The N-terminal methionine of the D-alanyl carrier protein from Bacillota sits beside a largely helical, highly charged surface, and together they form the site addressed here by an antibody Fv. All structures and effects below are computed from a model, so they are plausible predictions that no measurement has confirmed.

Target sequence: MLKMEEKILDLLEEICEDDIIREERDMDLFEEDILDSLGFAELLTRIEEETGVIISPSEVVRDDINTVNKILELVKSKKQG

Starting Fv: VH: QVQLQESGPGLVKPSETLSLTCTVSGFSVSTIYPHWVRQAPGKGLEWLGVIMKRGTTLYNTPFTSRLTISVDTSKNQFSLKLSSVTAADTAVYYCAREFRLYLDHWGQGTLVTVSS VL: EIVLTQSPDFQSVTPKEKVTITCRASQSVENEVHWYQQKPDQSPKLLIKHASVLESGIPSRFSGSGSGTDFTLTINSLEAEDAATYYCQQDYGDADTFGQGTKLEIK

Modelled complex:
């Protein structure tokens, strides 16, 4: 799980172009204009490429994925179940 | 034609630092996750560690205080340093690349002997 | 640490026979087990990824199955060149681990 988390943090940092995502794990990424809907769609594609975990955009709502910690929890839950 | 090639001294004295380099060709080291794995003579495979694309390292627990993995993107290389070696560190050392969580390409391996 | 235990440690086999090697994880690793073949004096070669997906260029007599804690590598008509040591590997945990290996020899 730690190796998985580090890959997702790397992807977020790359897509958001900001390393603040590593420190501010509970900051609202959309309200701060750090991540937008296009960036999130790219993130889901890259997660599948890097890990094989598939998350459909239609199965998530913004409030479930608006922070780094929530994104990490979502990926972990999809991996387990 | 993806290739990984280990290089470095084949003999290291006890208490010194084992240092190896993996030279990568056919792809950029920046596009993959570099791993080191070793195999003591007659024994199984032992995972040592990996370095993430942005520099975070994850090491197998017994090695956390002695192991350093690093990348030199300008030379298309990554490296292993293992400090304070003993005879128990005698092994064939492999570099490998990870793609999608599995190790799809391995170097040919290099034997490092720790001996006085 | 996730421990992988392979069975058997060693097997002497006749060509054309079906060979089954098992790998048991100390906790669930979902489908994140990979299988490697290592012939004497060679580096490991990837055979099966994600429990059941055959790597390109690997003969179809090799197959894998399982999820969770129990995984199986099958060789469905052993050939002489299949004499090797086989390792399972998990990448689910914080550190990768390998099984202890299963050595196959030809009778």
């Amino acid at each position: 799980m730690l190796k998985m988390e580090e890959k997702i943090l790397d992807l977020l940092e790359e897509i958001c172009e900001d390393d603040i995502i590593r420190e501010e794990r509970d900051m609202d990424l959309f309200e701060e204009d750090i991540l937008d809907s296009l960036g999130f769609a790219e993130l889901l594609t890259r997660i599948e490429e890097e890990t094989g975990v598939i998350i459909s955009p239609s199965e998530v709502v913004r409030d479930d994925i608006n922070t780094v910690n929530k994104i990490l929890e979502l990926v972990k839950s999809k991996k387990q179940g | 034609q993806v290739q990984l090639q280990e290089s470095g001294p084949g003999l290291v004295k006890p208490s010194e630092t084992l240092s190896l380099t993996c030279t990568v060709s056919g792809f950029s080291v920046s596009t993959i996750y570099p791993h080191w794995v070793r195999q003591a003579p007659g024994k199984g495979l032992e995972w040592l560690g990996v370095i993430m694309k942005r520099g975070t390292t994850l090491y197998n627990t017994p090695f956390t205080s002695r192991l350093t993995i690093s990348v030199d993107t300008s030379k298309n290389q990554f490296s292993l340093k293992l400090s304070s070696v003993t005879a128990a560190d005698t092994a064939v050392y492999y570099c490998a690349r990870e793609f999608r969580l599995y190790l799809d390409h391995w170097g040919q391996g290099t034997l490092v002997t720790v001996s006085s | 640490e996730i421990v992988l235990t392979q069975s058997p440690d060693f097997q002497s086999v006749t060509p054309k026979e079906k060979v089954t090697i098992t790998c048991r994880a100390s906790q669930s690793v979902e489908n994140e087990v990979h299988w490697y073949q290592q012939k004497p004096d060679q580096s490991p070669k990837l055979l099966i990824k994600h429990a059941s997906v055959l790597e390109s260029g690997i003969p179809s007599r090799f197959s894998g199955s399982g999820s969770g804690t129990d995984f199986t590598l099958t060789i469905n008509s052993l050939e002489a060149e299949d004499a090797a040591t086989y390792y399972c590997q998990q990448d689910y945990g914080d550190a990768d681990t390998f099984g202890q290996g299963t050595k196959l020899e030809i009778k």

Numbering is sequential along each chain. Antibody residues are marked HC (heavy chain) or LC (light chain), and unmarked residues belong to the target. Each design modifies the current lead, initially the starting Fv.

LC G93I, in CDR-L3, leaves predicted affinity about the same. The glycine only grazes Met1, whereas isoleucine rests against Leu2. This new contact, accompanied by rearranged heavy-chain contacts, brings no net benefit and is not kept.

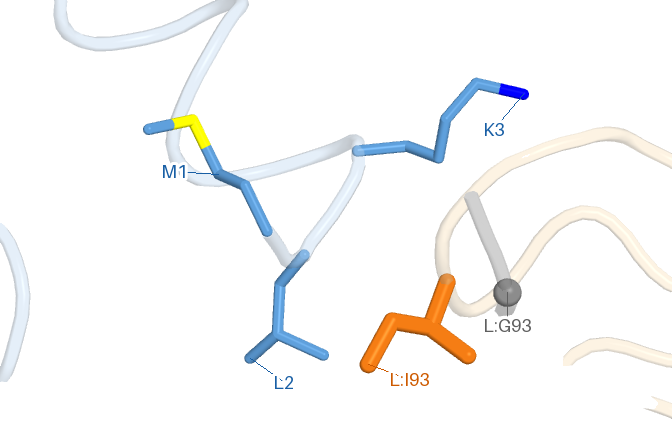
LC G93I near Met1, Leu2 and Lys3, with the old binder laid onto the new pose, the old side chain gray, the new one orange and target residues blue. Only one of the repeated predictions is pictured each time, with dashes for its possible hydrogen bonds; the text goes by what most predictions agree on, which may be fewer bonds.

With LC D96Q, also in CDR-L3, predicted affinity holds steady. The aspartate forms a salt bridge with Lys3, which glutamine scarcely reaches. HC Glu98 picks up a salt bridge to the same lysine and may compensate. The current lead stands.

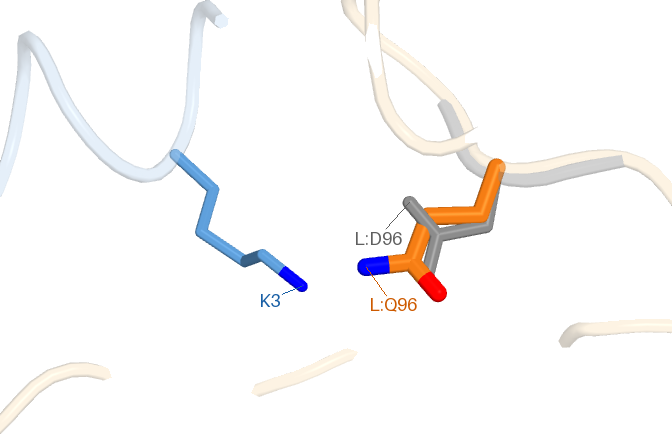
LC D96Q beside Lys3, with the old binder laid onto the new pose.

The CDR-H2 mutation HC R54N makes little difference to predicted affinity and is set aside. Arginine lies against Asp10 and pairs with Glu13, but also approaches the like-charged Arg22. Asparagine instead hydrogen-bonds to Glu6, so the new bond and reduced repulsion may offset the lost attraction.

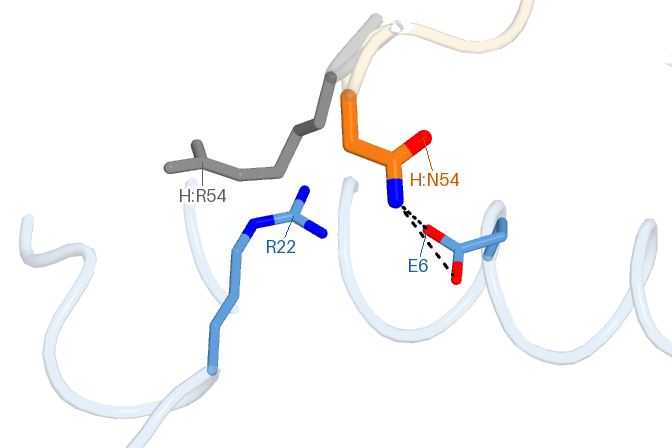
HC R54N with Glu6 and Arg22, the old binder superposed on the new pose.

Predicted affinity rises with LC E30S in CDR-L1. Glutamate only brushes Lys79 and Gln80, and serine only brushes Lys79, so the local contacts do not explain the gain. Elsewhere, HC Tyr33 moves its hydrogen bond from Glu50 to Asp10, HC Lys53 trades its polar contacts for packing against Asp10, and HC Met52 reaches Lys7. This design becomes the current lead.

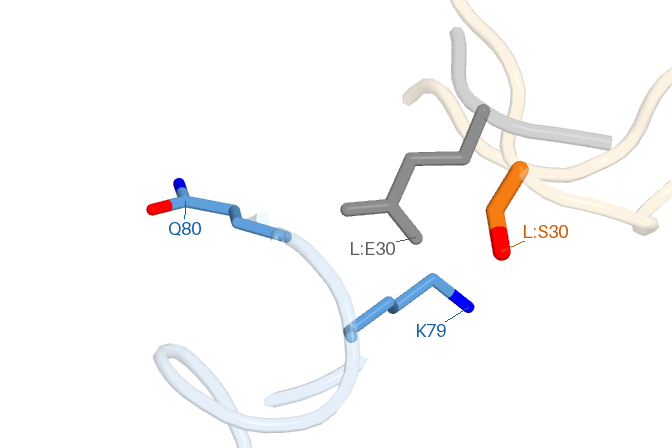
LC E30S next to Lys79 and Gln80.

When LC G93D and LC D94Y are combined in CDR-L3, predicted affinity falls sharply. In the current lead, the backbone of LC Gly93 hydrogen-bonds to Lys3, while LC Asp94 bonds to the backbone of Met1, Leu2 and Lys3. A small carboxylate suits the exposed amide groups where a helix begins, and tyrosine probably cannot replace it. The variant has no reliable pose, however, and neither mutation can be blamed alone. Both are dropped.

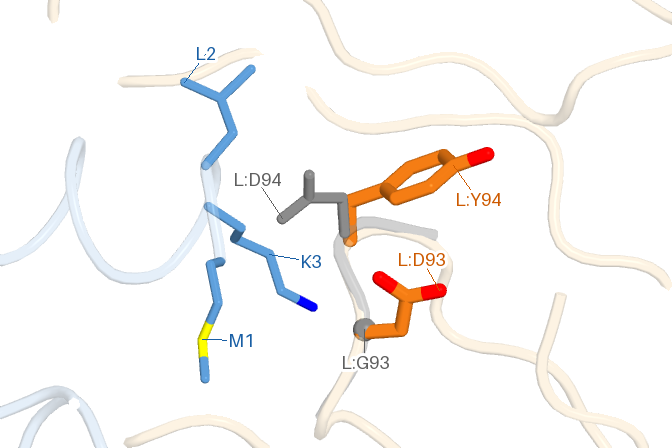
LC G93D and LC D94Y near Met1, Leu2 and Lys3, with the variant laid onto the earlier design's pose.

HC R100E reverses a charge in CDR-H3 with no appreciable change in predicted affinity. Arginine forms a salt bridge with Glu49 while sitting near the positive Arg46. Glutamate still lies against Glu49, now as a like charge. This mixed patch seems to have little charge preference, and the arginine stays.

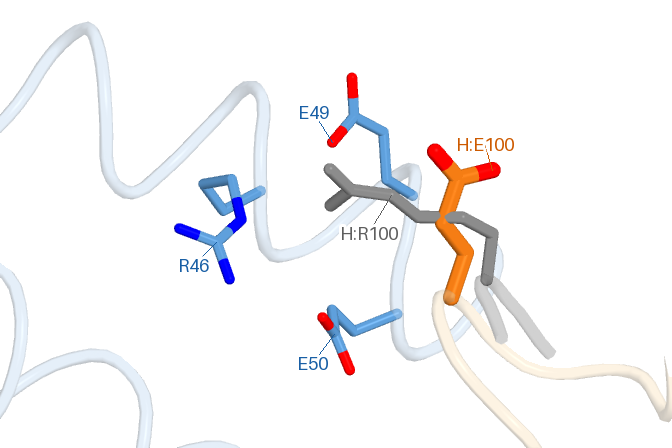
HC R100E among Arg46, Glu49 and Glu50.

For LC D94N, predicted affinity falls. Asparagine keeps the hydrogen bonds to the Met1 and Leu2 backbone, but both it and LC Gly93 lose their bonds to Lys3. Because the side chains are similar in size, the result suggests that the target's N-terminus prefers a charged acceptor. Aspartate is retained.

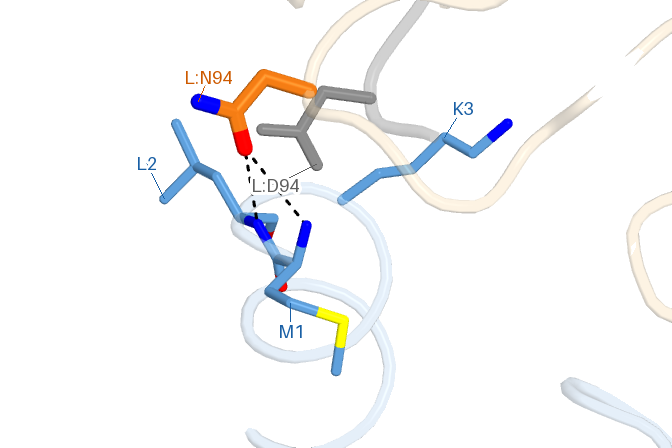
LC D94N facing Met1, Leu2 and Lys3.

A large fall in predicted affinity follows HC M52Q in CDR-H2. Methionine lies across Lys3, Glu6 and Lys7, whereas glutamine contacts only Glu6. The pose also shifts, and HC Arg100 loses its salt bridge to Glu49. The carbon stems of these charged target residues probably offer a nonpolar surface better suited to methionine, which is kept.

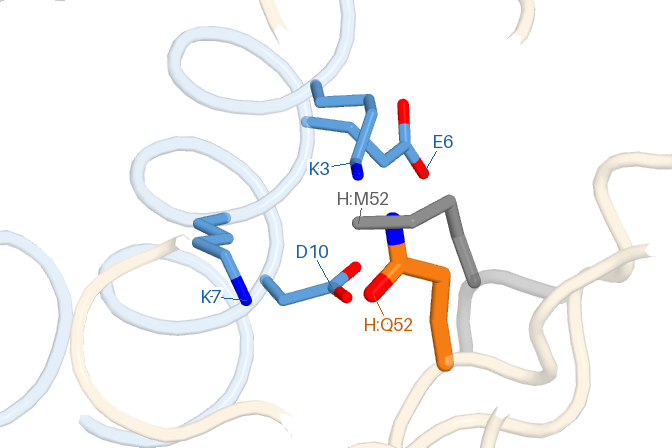
HC M52Q with Lys3, Glu6, Lys7 and Asp10.

Predicted affinity is essentially unchanged by HC R100N, which is not adopted. Asparagine gives up the Glu49 salt bridge, avoids Arg46 and makes a backbone hydrogen bond to Lys7. Arginine, glutamate and asparagine all rest against Glu49 and fare alike, suggesting that the salt bridge is dispensable in this setting.

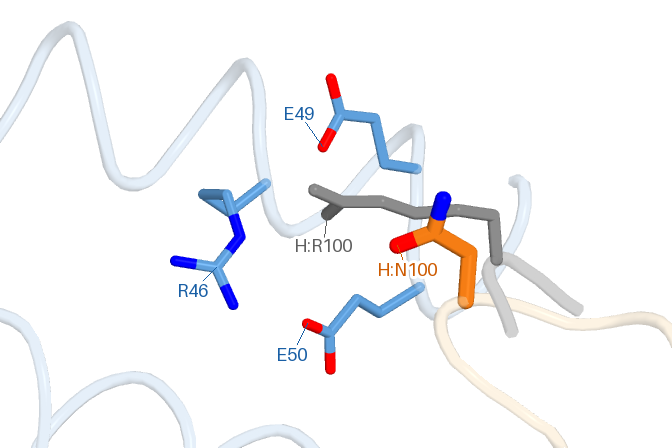
HC R100N near Arg46, Glu49 and Glu50.

LC S30D returns an acid to CDR-L1, and predicted affinity falls. Where serine skims Lys79, aspartate settles against Gln80. The pose shifts, separating HC Tyr33 from its hydrogen-bond partner Asp10 and HC Met52 from Lys7. Serine outperforms both acids and remains, perhaps because a negative charge here encourages a less favorable docking position.

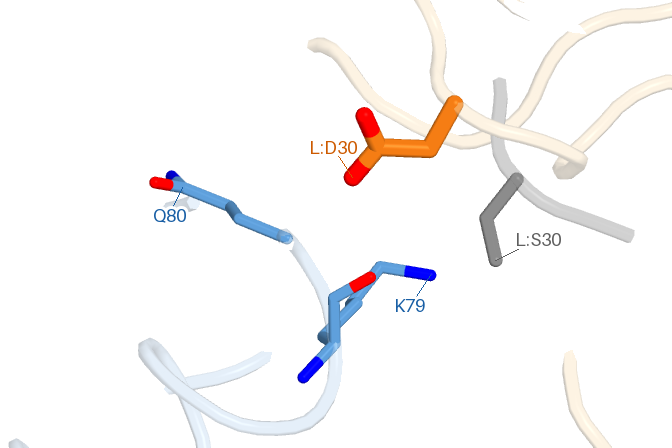
LC S30D beside Lys79 and Gln80.

The design pairing HC E98R with HC L101F in CDR-H3 shows a steep fall in predicted affinity and is discarded. In the current lead, the glutamate pairs with Lys7, and the leucine lies against Glu49, Glu50 and Thr51. The variant cannot be placed with confidence. Repulsion from Lys7 and crowding by the aromatic ring are both plausible, but their effects cannot be separated.

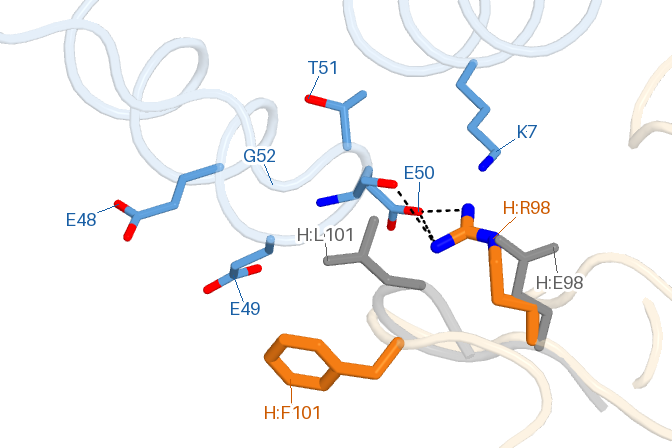
HC E98R and HC L101F with Lys7 and the stretch from Glu48 to Gly52.

With HC L101A in CDR-H3 and LC E32D in CDR-L1 together, predicted affinity rises. Alanine retains only the Glu50 contact of the leucine, and aspartate preserves the salt bridge to Lys79. HC Arg100 now also meets Glu50, and LC His50 hydrogen-bonds to the Glu49 backbone. Shorter side chains may let neighboring residues approach the target, although neither mutation is tested alone. Both pass into the current lead.

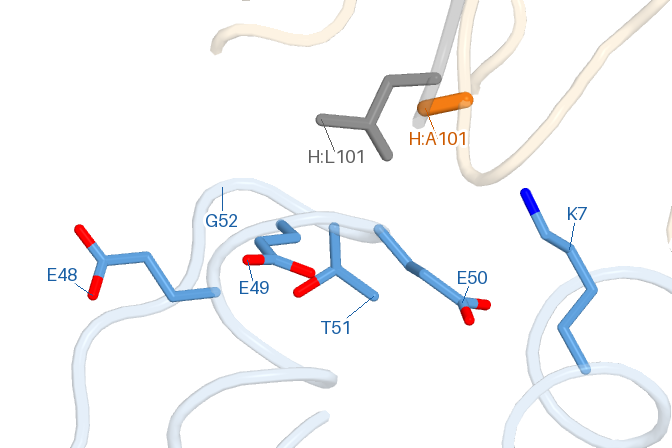
HC L101A with Lys7 and the stretch from Glu48 to Gly52.

Predicted affinity falls markedly for HC K53P in CDR-H2. Proline lies against Asp10 as lysine does, and the loss of contact between HC Met52 and Lys7 hardly accounts for so large an effect. Proline lacks a backbone amide hydrogen and restricts backbone angles, so it may strain the loop. Lysine stays.

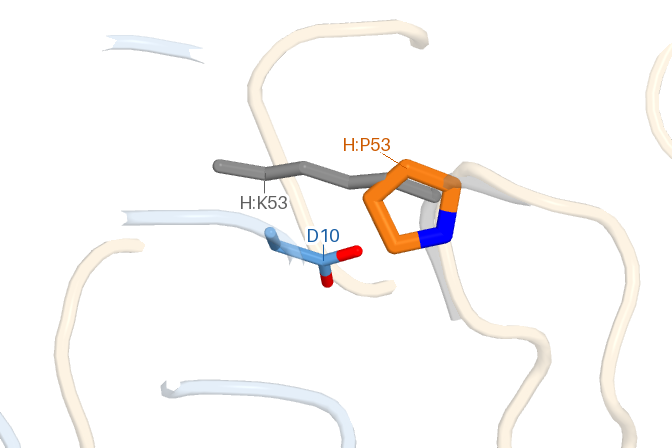
HC K53P next to Asp10.

HC Y102G removes a ring from CDR-H3, and predicted affinity rises. Tyrosine makes only glancing contact with Glu49, and glycine has no persistent target contact, so the benefit is probably indirect, through added room or flexibility. HC Arg100 gains a salt bridge to Glu50, LC Asn31 hydrogen-bonds to Lys79, and HC Met52 regains contact with Glu6, although some contacts with Glu49 and Leu2 disappear. The design takes over as the current lead.

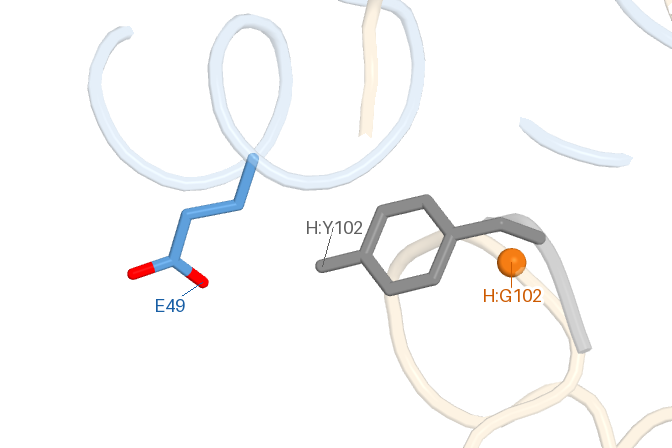
HC Y102G near Glu49.

Combining HC E98Y in CDR-H3 with LC Y92F in CDR-L3 makes predicted affinity fall. The new tyrosine rests on Lys7 and bonds to the Glu50 backbone, but cannot reproduce the glutamate's salt bridge to Lys7. On the light chain, the aromatic contact moves from Met1 to Lys79. Either change could be responsible, and neither is kept.

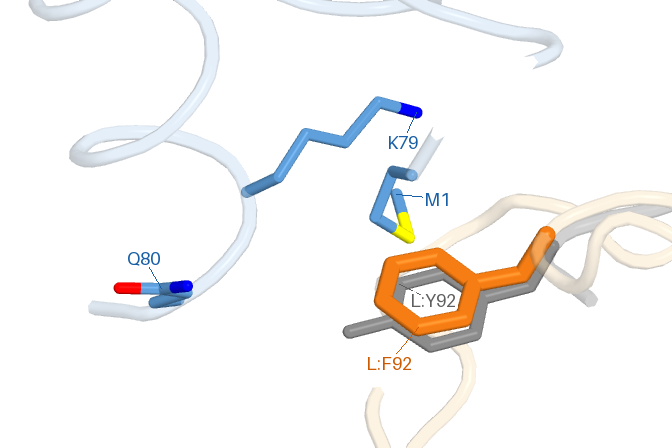
LC Y92F with Met1, Lys79 and Gln80.

After HC T56K in CDR-H2, predicted affinity stays level. Threonine both touches and hydrogen-bonds to Glu6, while lysine keeps the contact without the bond. General attraction to the acid may make up the difference. The current lead is unchanged.

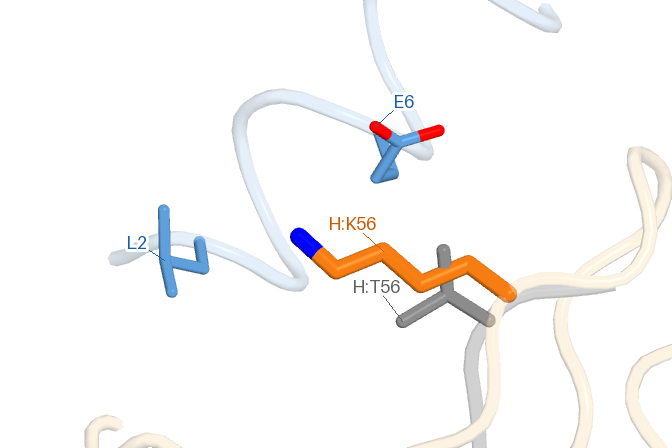
HC T56K beside Leu2 and Glu6.

The best design overall carries LC E30S, LC E32D, HC L101A and HC Y102G. Its predicted affinity is far above that of the starting Fv, and its interface is modelled with confidence.

Best design: VH: QVQLQESGPGLVKPSETLSLTCTVSGFSVSTIYPHWVRQAPGKGLEWLGVIMKRGTTLYNTPFTSRLTISVDTSKNQFSLKLSSVTAADTAVYYCAREFRAGLDHWGQGTLVTVSS VL: EIVLTQSPDFQSVTPKEKVTITCRASQSVSNDVHWYQQKPDQSPKLLIKHASVLESGIPSRFSGSGSGTDFTLTINSLEAEDAATYYCQQDYGDADTFGQGTKLEIK

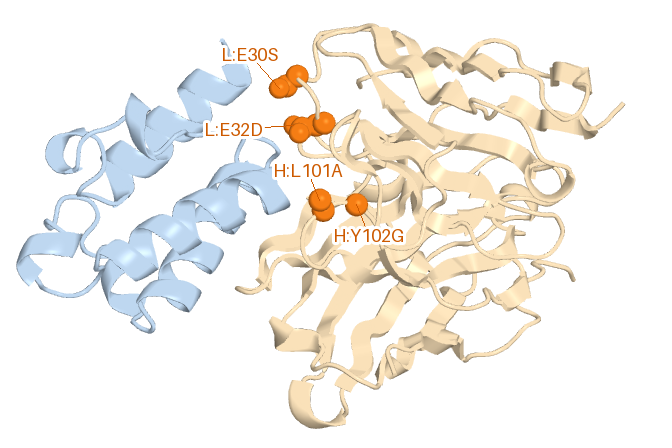
The whole final complex, with the target pale blue, the binder pale orange and side chains that differ from the start shown as orange spheres.

Against this target, the predictions favor a binder that holds the N-terminus with a small acid, LC Asp94, supported by the backbone of LC Gly93 at Lys3 and by LC Tyr92 against Met1. They also favor a flexible, nonpolar side chain, HC Met52, across Lys3, Glu6 and Lys7. Acids meet the target's lysines, with HC Glu98 at Lys7, LC Asp32 at Lys79 and the more replaceable LC Asp96 at Lys3, while HC Tyr33 and HC Lys53 engage Asp10.

Small residues are preferred near Glu49 and Glu50: glycine at HC position 102 and, in combination with LC Asp32, alanine at HC position 101. Neutral serine suits LC position 30, and HC positions 54, 56 and 100 tolerate the polar or charged alternatives tried. The predictions disfavor an acid at LC position 30, an amide at LC position 94 or HC position 52, proline at HC position 53, and paired mutations that put a bulky residue in place of LC Asp94 or HC Glu98.